Engineer: Which surface does the binder cover? The target is a UDP-glucose 4-epimerase sequence from Bacteroidota, possibly a single domain, and the binder is a 66-residue minibinder.

Target: MKRVDATDKAKNLIQQLKEKHGDLMFYQAGGCCEGTQPQCFRKGEFYLRYKDVCIGTIEDIEFWVDKDLFEYWKHAHFELDVIDAIGAGGFSLEVPLGKTFKVNYRIFTQDEINLLDEVKLNT

Starting binder: GPADVQRELWPYMLRVWKKKNPGKSRPDEEDVEAAYELMKELMRLYKEEGFTLEELKEIIDKVMGQ

Predicted starting complex, target first:
Amino acid sequence: MKRVDATDKAKNLIQQLKEKHGDLMFYQAGGCCEGTQPQCFRKGEFYLRYKDVCIGTIEDIEFWVDKDLFEYWKHAHFELDVIDAIGAGGFSLEVPLGKTFKVNYRIFTQDEINLLDEVKLNT
Amino acid sequence: GPADVQRELWPYMLRVWKKKNPGKSRPDEEDVEAAYELMKELMRLYKEEGFTLEELKEIIDKVMGQ
Repeated sequence: MKRVDATDKAKNLIQQLKEKHGDLMFYQAGGCCEGTQPQCFRKGEFYLRYKDVCIGTIEDIEFWVDKDLFEYWKHAHFELDVIDAIGAGGFSLEVPLGKTFKVNYRIFTQDEINLLDEVKLNT
Repeated sequence: GPADVQRELWPYMLRVWKKKNPGKSRPDEEDVEAAYELMKELMRLYKEEGFTLEELKEIIDKVMGQ
């Protein structure tokens, strides 16, 4: 059972960004309800803390989550989506394109929890 | 360490950028590229030259606040 996946809109935007920037990475800090959105960086340009968690890949792009956030959300499925931009958006790579990456969360069923893929830790 | 410092610097840069660019709703491509190049240099200064977080914020003010 994959922990992270993406909508077709998000996959299309990822391909555009890969064409412009090369290899990418995602980093998620904060919760879904607090307005914190995942950030998209060039691979290696965002520094990870010891034991930050890679919850999977999207189009071969690693999706990293803050270690403390993962303890809170380890039983949630992350669906990466894209919306038209509102607000400043920060310096994430999709921002100049007028887009914002966001995550739709759902809680895994018990059957899904029993089948979850292993995570990778930054060590 | 470097990860914690960088995570302090990104929101600080955005705050300075917003003050300098009140007529823009979002950073454009040149803004993002400039921010990344500045961040790369700030992290070098932290790791190689021993700059403090406060000194790095002063550099952001000078470079982006002009």

Analyst: A largely hydrophobic patch formed by the target's Phe41, Phe46, Tyr47, Phe91, Leu93, Val95 and Pro96, bordered by charged residues. The binder meets it with its first two helices and the loop between them. All structures and binding effects here are computed, not measured.

Engineer: What is the expected outcome of phenylalanine in place of the binder's Glu29?

Analyst: Probably unchanged binding. This second-helix glutamate forms a salt bridge with the target's Lys20. The ring rests against that lysine instead, apparently an even trade.

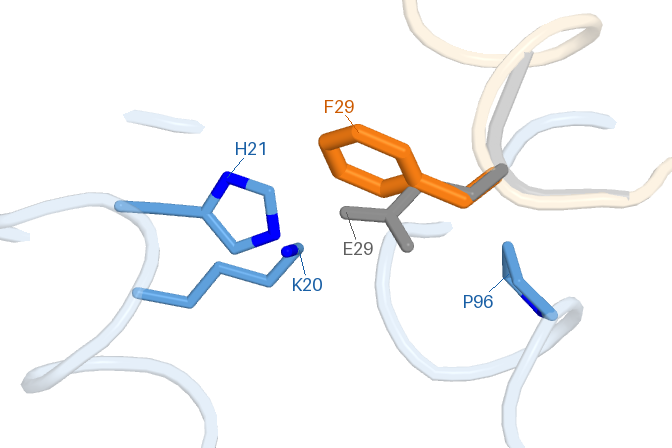
Phenylalanine in place of Glu29, with the old side chain gray, the new one orange, and the target's Lys20, His21 and Pro96 blue. Only one of the repeated predictions is pictured each time, with dashes for its possible hydrogen bonds; some don't hold up in repeat predictions, and the text doesn't count them.

Engineer: If the binder carried glutamate in place of Pro2, would it bind more strongly?

Analyst: No, predicted binding stays about the same. Either residue, at the start of the first helix, lies against the target's Tyr47. The binder's Lys47 loses its hydrogen bond to that tyrosine at no evident cost.

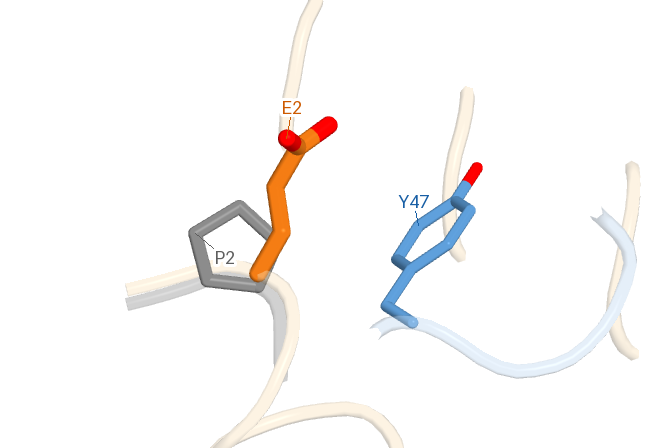
Glutamate in place of Pro2, beside the target's Tyr47.

Engineer: Is glycine in place of the binder's Glu33 harmful or helpful?

Analyst: Neither; it is modelled as roughly neutral. The second helix gives up a salt bridge to the target's Arg42, and the binder's Arg7 loses its packing against the target's Tyr27 and its bridge to Asp66. Water may compensate for the separated charges.

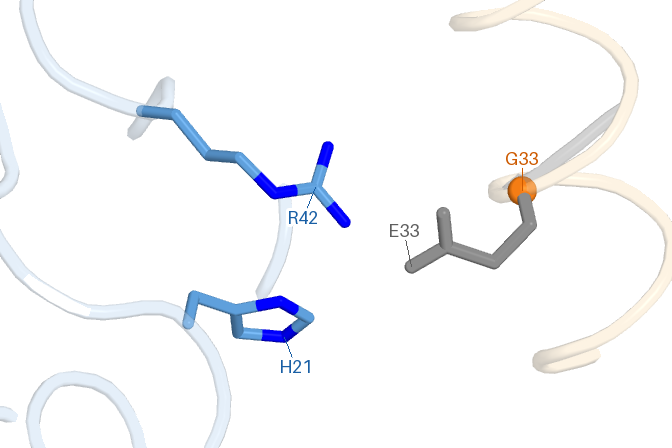
Glycine in place of Glu33, near the target's His21 and Arg42.

Engineer: Predict the consequence of alanine in place of Ser25 with isoleucine in place of Arg26, both in the binder's loop.

Analyst: Probably no change in engagement. Position 25 only grazes the target either way. Arg26 hydrogen-bonds to the target's Thr100 and the backbone of Gly87, Val95 and Lys99, whereas isoleucine simply nestles against Ile86 and Val95. That polar network seems replaceable.

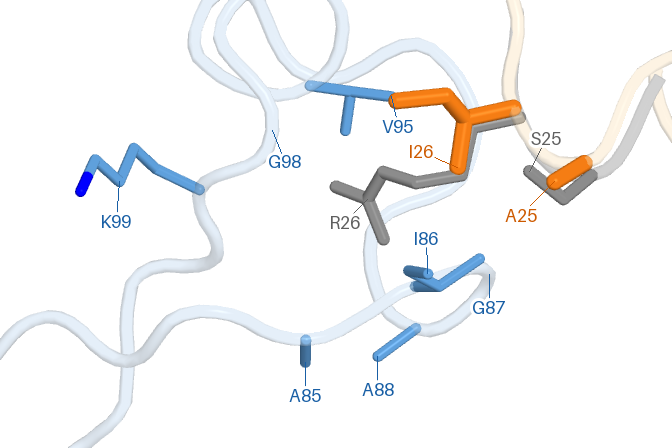
Alanine in place of Ser25 and isoleucine in place of Arg26, near the target's Ile86, Gly87 and Val95.

Engineer: What is the expected affinity change with alanine in place of the binder's Glu33?

Analyst: None to speak of is predicted. As with glycine, the bridge to the target's Arg42 disappears and nothing replaces it, which suggests it contributes little.

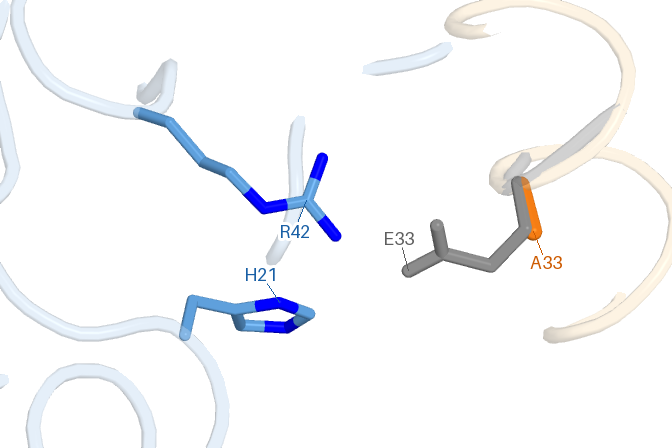
Alanine in place of Glu33, near the target's His21 and Arg42.

Engineer: What outcome is expected for tyrosine in place of the binder's Asp4?

Analyst: Probably diminished binding. This first-helix aspartate pairs with the target's Arg49, while tyrosine finds no lasting contact. That bridge may matter because the binder's Arg7 also sits close to Arg49, and a negative charge could ease their repulsion.

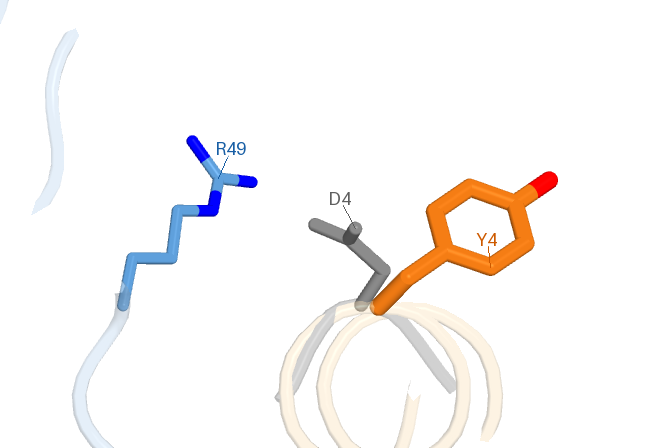
Tyrosine in place of Asp4, near the target's Arg49.

Engineer: Would the binder hold more tightly with phenylalanine in place of Leu14 and histidine in place of Arg26?

Analyst: Yes, it is predicted to, and this variant becomes the current lead. On the first helix, phenylalanine covers the target's Gly90 and Phe91, as leucine does. Histidine sheds most of arginine's hydrogen bonds but keeps the one to the target's Val95 backbone, and it lies against Ile86, Val95 and Pro96. Rings may fit these nonpolar surfaces better, though neither mutation can be credited separately.

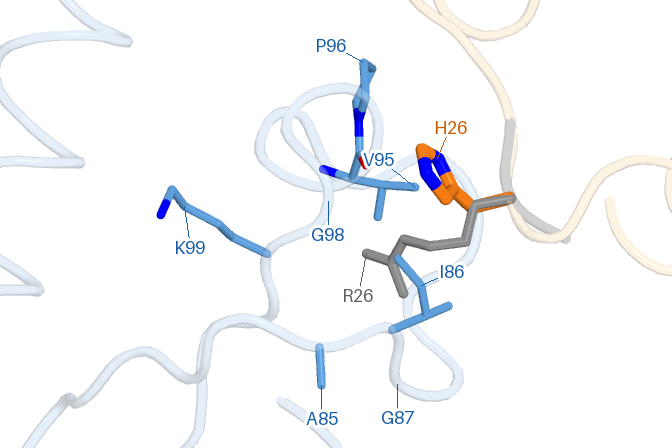
Histidine in place of Arg26, near the target's Ile86, Val95 and Pro96.

Engineer: In this lead, is phenylalanine in place of Glu29 harmful or helpful?

Analyst: Roughly neutral again in the predictions. Glutamate here touches the target's Lys20 and Pro96. The ring keeps both and reaches Leu97, but forfeits the salt bridge, so the effects may cancel.

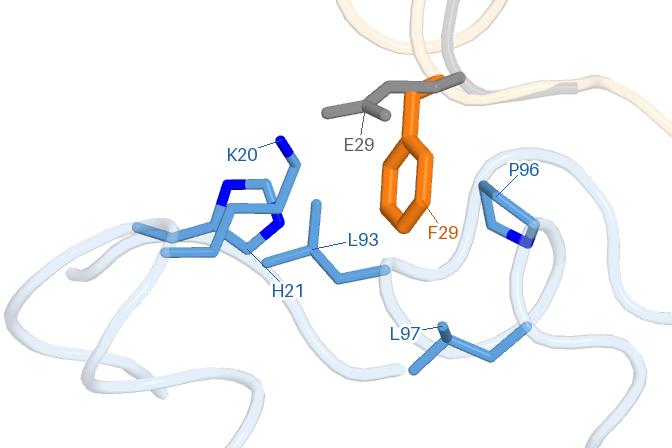
Phenylalanine in place of Glu29, near the target's Lys20, Pro96 and Leu97.

Engineer: Predict the consequence of histidine in place of the binder's Tyr36.

Analyst: Probably stronger engagement, so it joins Phe14 and His26 in the current lead. Both rings sit on the second helix against the target's Phe41, Glu45 and Leu93. Histidine adds hydrogen bonds to Arg42, Glu45 and the backbone of Phe91. Its smaller ring, with nitrogens that can donate or accept, plausibly suits this partly polar spot. The gain comes despite the binder's Arg7 losing its bond to the target's Tyr47 backbone.

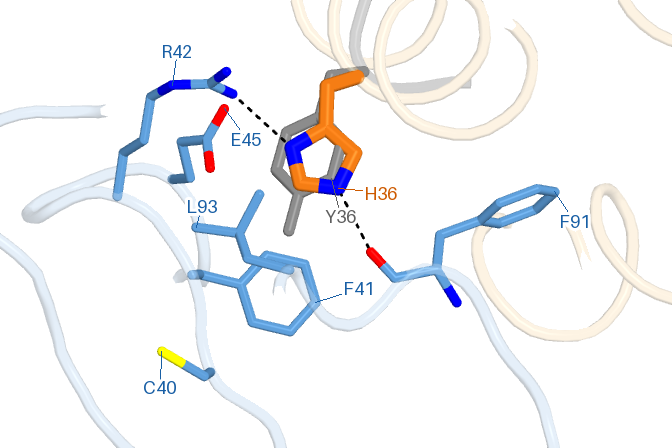
Histidine in place of Tyr36, among the target's Phe41, Arg42, Glu45, Phe91 and Leu93.

Engineer: What affinity change is expected with asparagine in place of the binder's Asp28?

Analyst: Essentially none is computed. This loop position only brushes the target's Pro96, charged or not. The binder's neighbouring Glu29 settles against that proline without evident benefit.

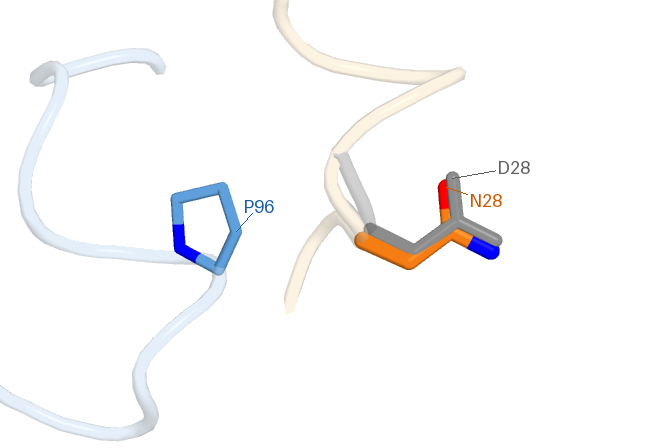
Asparagine in place of Asp28, near the target's Pro96.

Engineer: What is the expected outcome of lysine in place of the binder's Phe14?

Analyst: Probably unchanged binding. Lysine still reaches the target's Gly90 but leaves Phe91, and the binder's His26 loses its Val95 hydrogen bond and Pro96 contact. The contacts don't explain this tolerance, but a ring at 14 appears optional in this lead.

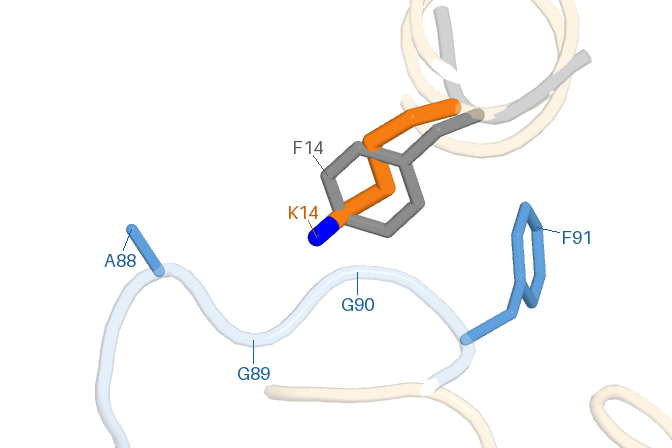
Lysine in place of Phe14, near the target's Gly90 and Phe91.

Engineer: If the binder carried glutamate in place of Arg15 and serine in place of Asp28, would binding strengthen?

Analyst: No, it is expected to stay about the same. Position 15, on the first helix, has no stable contact with either charge, and serine only skims the target's Pro96. Both appear peripheral.

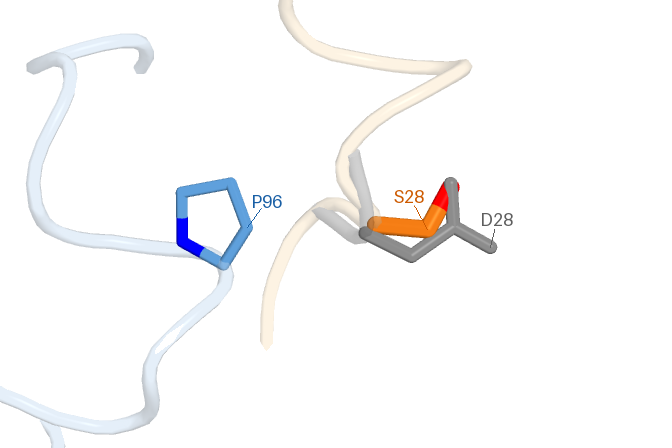
Serine in place of Asp28, near the target's Pro96.

Engineer: Is phenylalanine in place of Gln6, with glutamate in place of Arg7, harmful or helpful to the binder?

Analyst: Harmful, by prediction. On the first helix, Gln6 hydrogen-bonds to the backbone of the target's Glu45 and Tyr47. Phenylalanine packs against Phe41, Phe46 and Tyr47 but cannot make those bonds. Glutamate gains a bridge to the target's Arg49, yet abandons arginine's bridges to Asp52 and Asp66 and its hydrogen bond to Tyr27. The binder's Trp10, His26 and His36 also lose some packing. The lost polar anchors are a likely cause, though the blame cannot be divided.

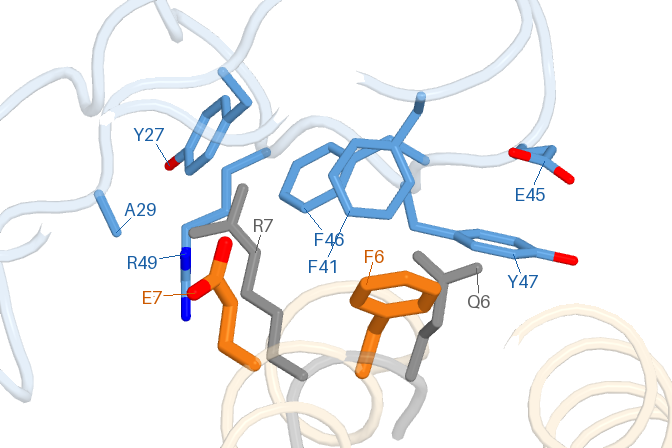
Phenylalanine in place of Gln6 and glutamate in place of Arg7, near the target's Tyr27, Phe46, Tyr47 and Arg49.

Engineer: Predict the consequence of isoleucine in place of the binder's Glu33.

Analyst: Probably no change in engagement. Isoleucine drops the bridge to the target's Arg42 and finds no steady partner, while the binder's Arg7 regains its bond to the target's Tyr47 backbone. Position 33 seems to tolerate bulk too.

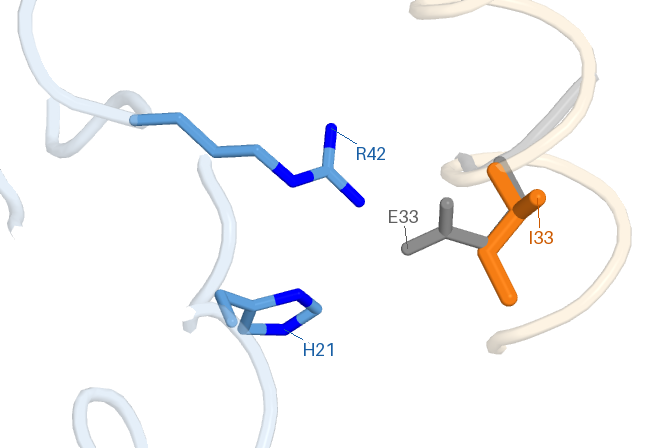
Isoleucine in place of Glu33, near the target's His21 and Arg42.

Engineer: What affinity change is expected with arginine in place of the binder's Gln6 and valine in place of its Glu33?

Analyst: A large predicted decrease. Arginine touches the target's Phe46 and Tyr47 and keeps the backbone bond to Glu45, but loses the one to Tyr47. Valine has no lasting contact, and the binder's His36 loses its hydrogen bond to the target's Arg42 and its packing against Glu45. Since other replacements at 33 are tolerated, suspicion falls on arginine, perhaps too long for glutamine's niche, although neither mutation appears alone.

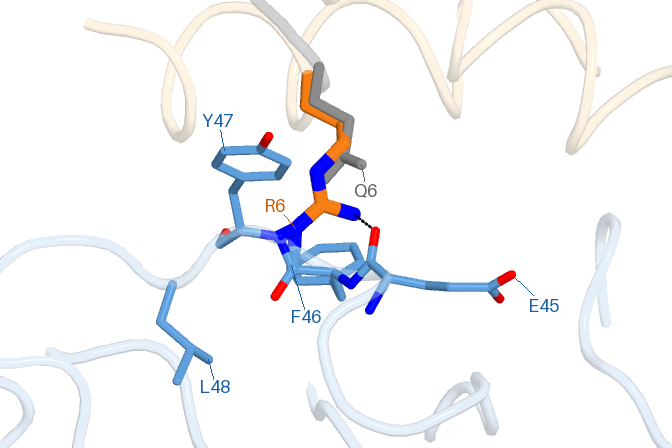
Arginine in place of Gln6, beside the target's Glu45, Phe46 and Tyr47.

Engineer: What is the expected outcome of serine in place of the binder's Glu29?

Analyst: Probably unchanged binding. A hydrogen bond to the target's Lys20 replaces the salt bridge and packing. Together with the phenylalanine variants, this suggests little preference for charge or size here.

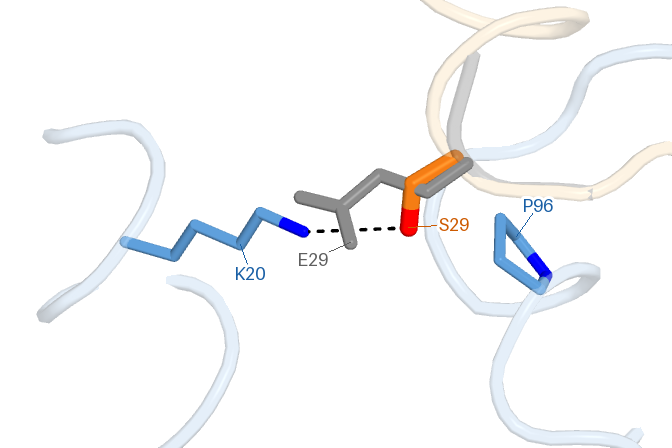
Serine in place of Glu29, near the target's Lys20 and Pro96.

Engineer: If the binder carried valine in place of Met64, would binding get stronger?

Analyst: No, modelled binding stays about the same. Methionine, on the third helix, just reaches the target's Phe91 and valine falls short, so there seems little to lose. The binder's His26 drops its bond to the target's Val95, again without an evident penalty.

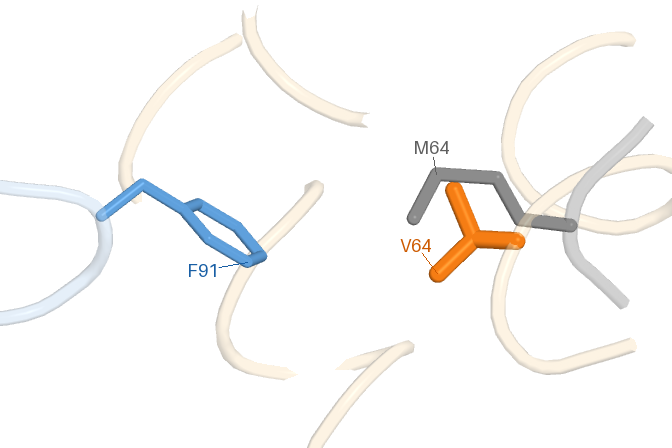
Valine in place of Met64, near the target's Phe91.

Engineer: Is valine in place of Gln6, with phenylalanine in place of Val32, harmful or helpful to the binder?

Analyst: Very harmful in the predictions. No reliable bound arrangement emerges, so the new contacts are unknown. Valine's side chain cannot supply glutamine's hydrogen bonds, and a large ring could crowd the spot where Val32, on the second helix, meets the target's Phe91 and Pro96. Either or both could be responsible.

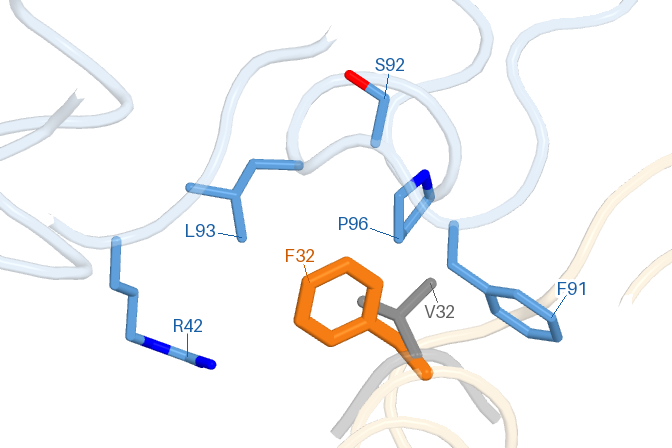
Phenylalanine in place of Val32, with the target's Phe91, Leu93 and Pro96.

Engineer: Which design comes out best overall?

Analyst: The one with phenylalanine in place of Leu14, histidine in place of Arg26 and histidine in place of Tyr36. Its interface is confidently modelled, and its predicted binding is far better than the starting binder's.

Final binder: GPADVQRELWPYMFRVWKKKNPGKSHPDEEDVEAAHELMKELMRLYKEEGFTLEELKEIIDKVMGQ

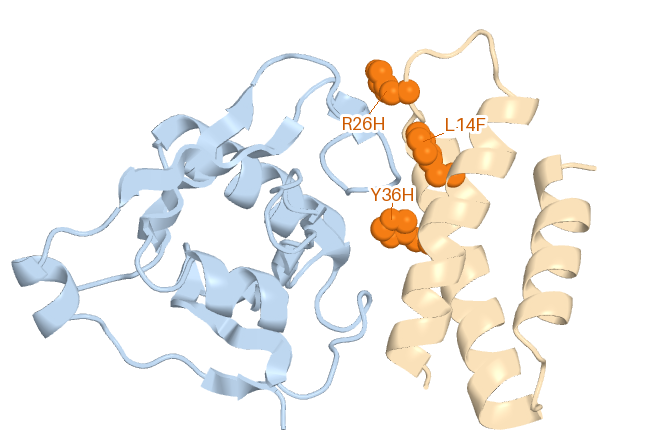
The final complex, with the target pale blue, the binder pale orange and the side chains that differ from the start as orange spheres.

Engineer: So what does this target want from a binder?

Analyst: The predictions favor nonpolar cover around the target's Phe91, supplied by the binder's Trp10, Met13, Phe14, Trp17, Pro27, Val32 and Ala35, though most of these are never varied. The clearest single gain is the binder's His36, a compact ring that both packs and hydrogen-bonds. Phe14 and His26 help as a pair, although lysine is tolerated at 14.

On the first helix, they favor an acid at 4 facing the target's Arg49, glutamine at 6 for the backbone of Glu45 and Tyr47, and arginine at 7 for Asp52 and Asp66. The evidence for 6 and 7 comes only from paired mutations.

Binder positions 2, 15, 25, 28, 29, 33 and 64 accept the replacements tried but offer no predicted gain. The predictions argue against removing the charge at 4, replacing Gln6 and, more tentatively, reversing the charge at 7 or enlarging Val32.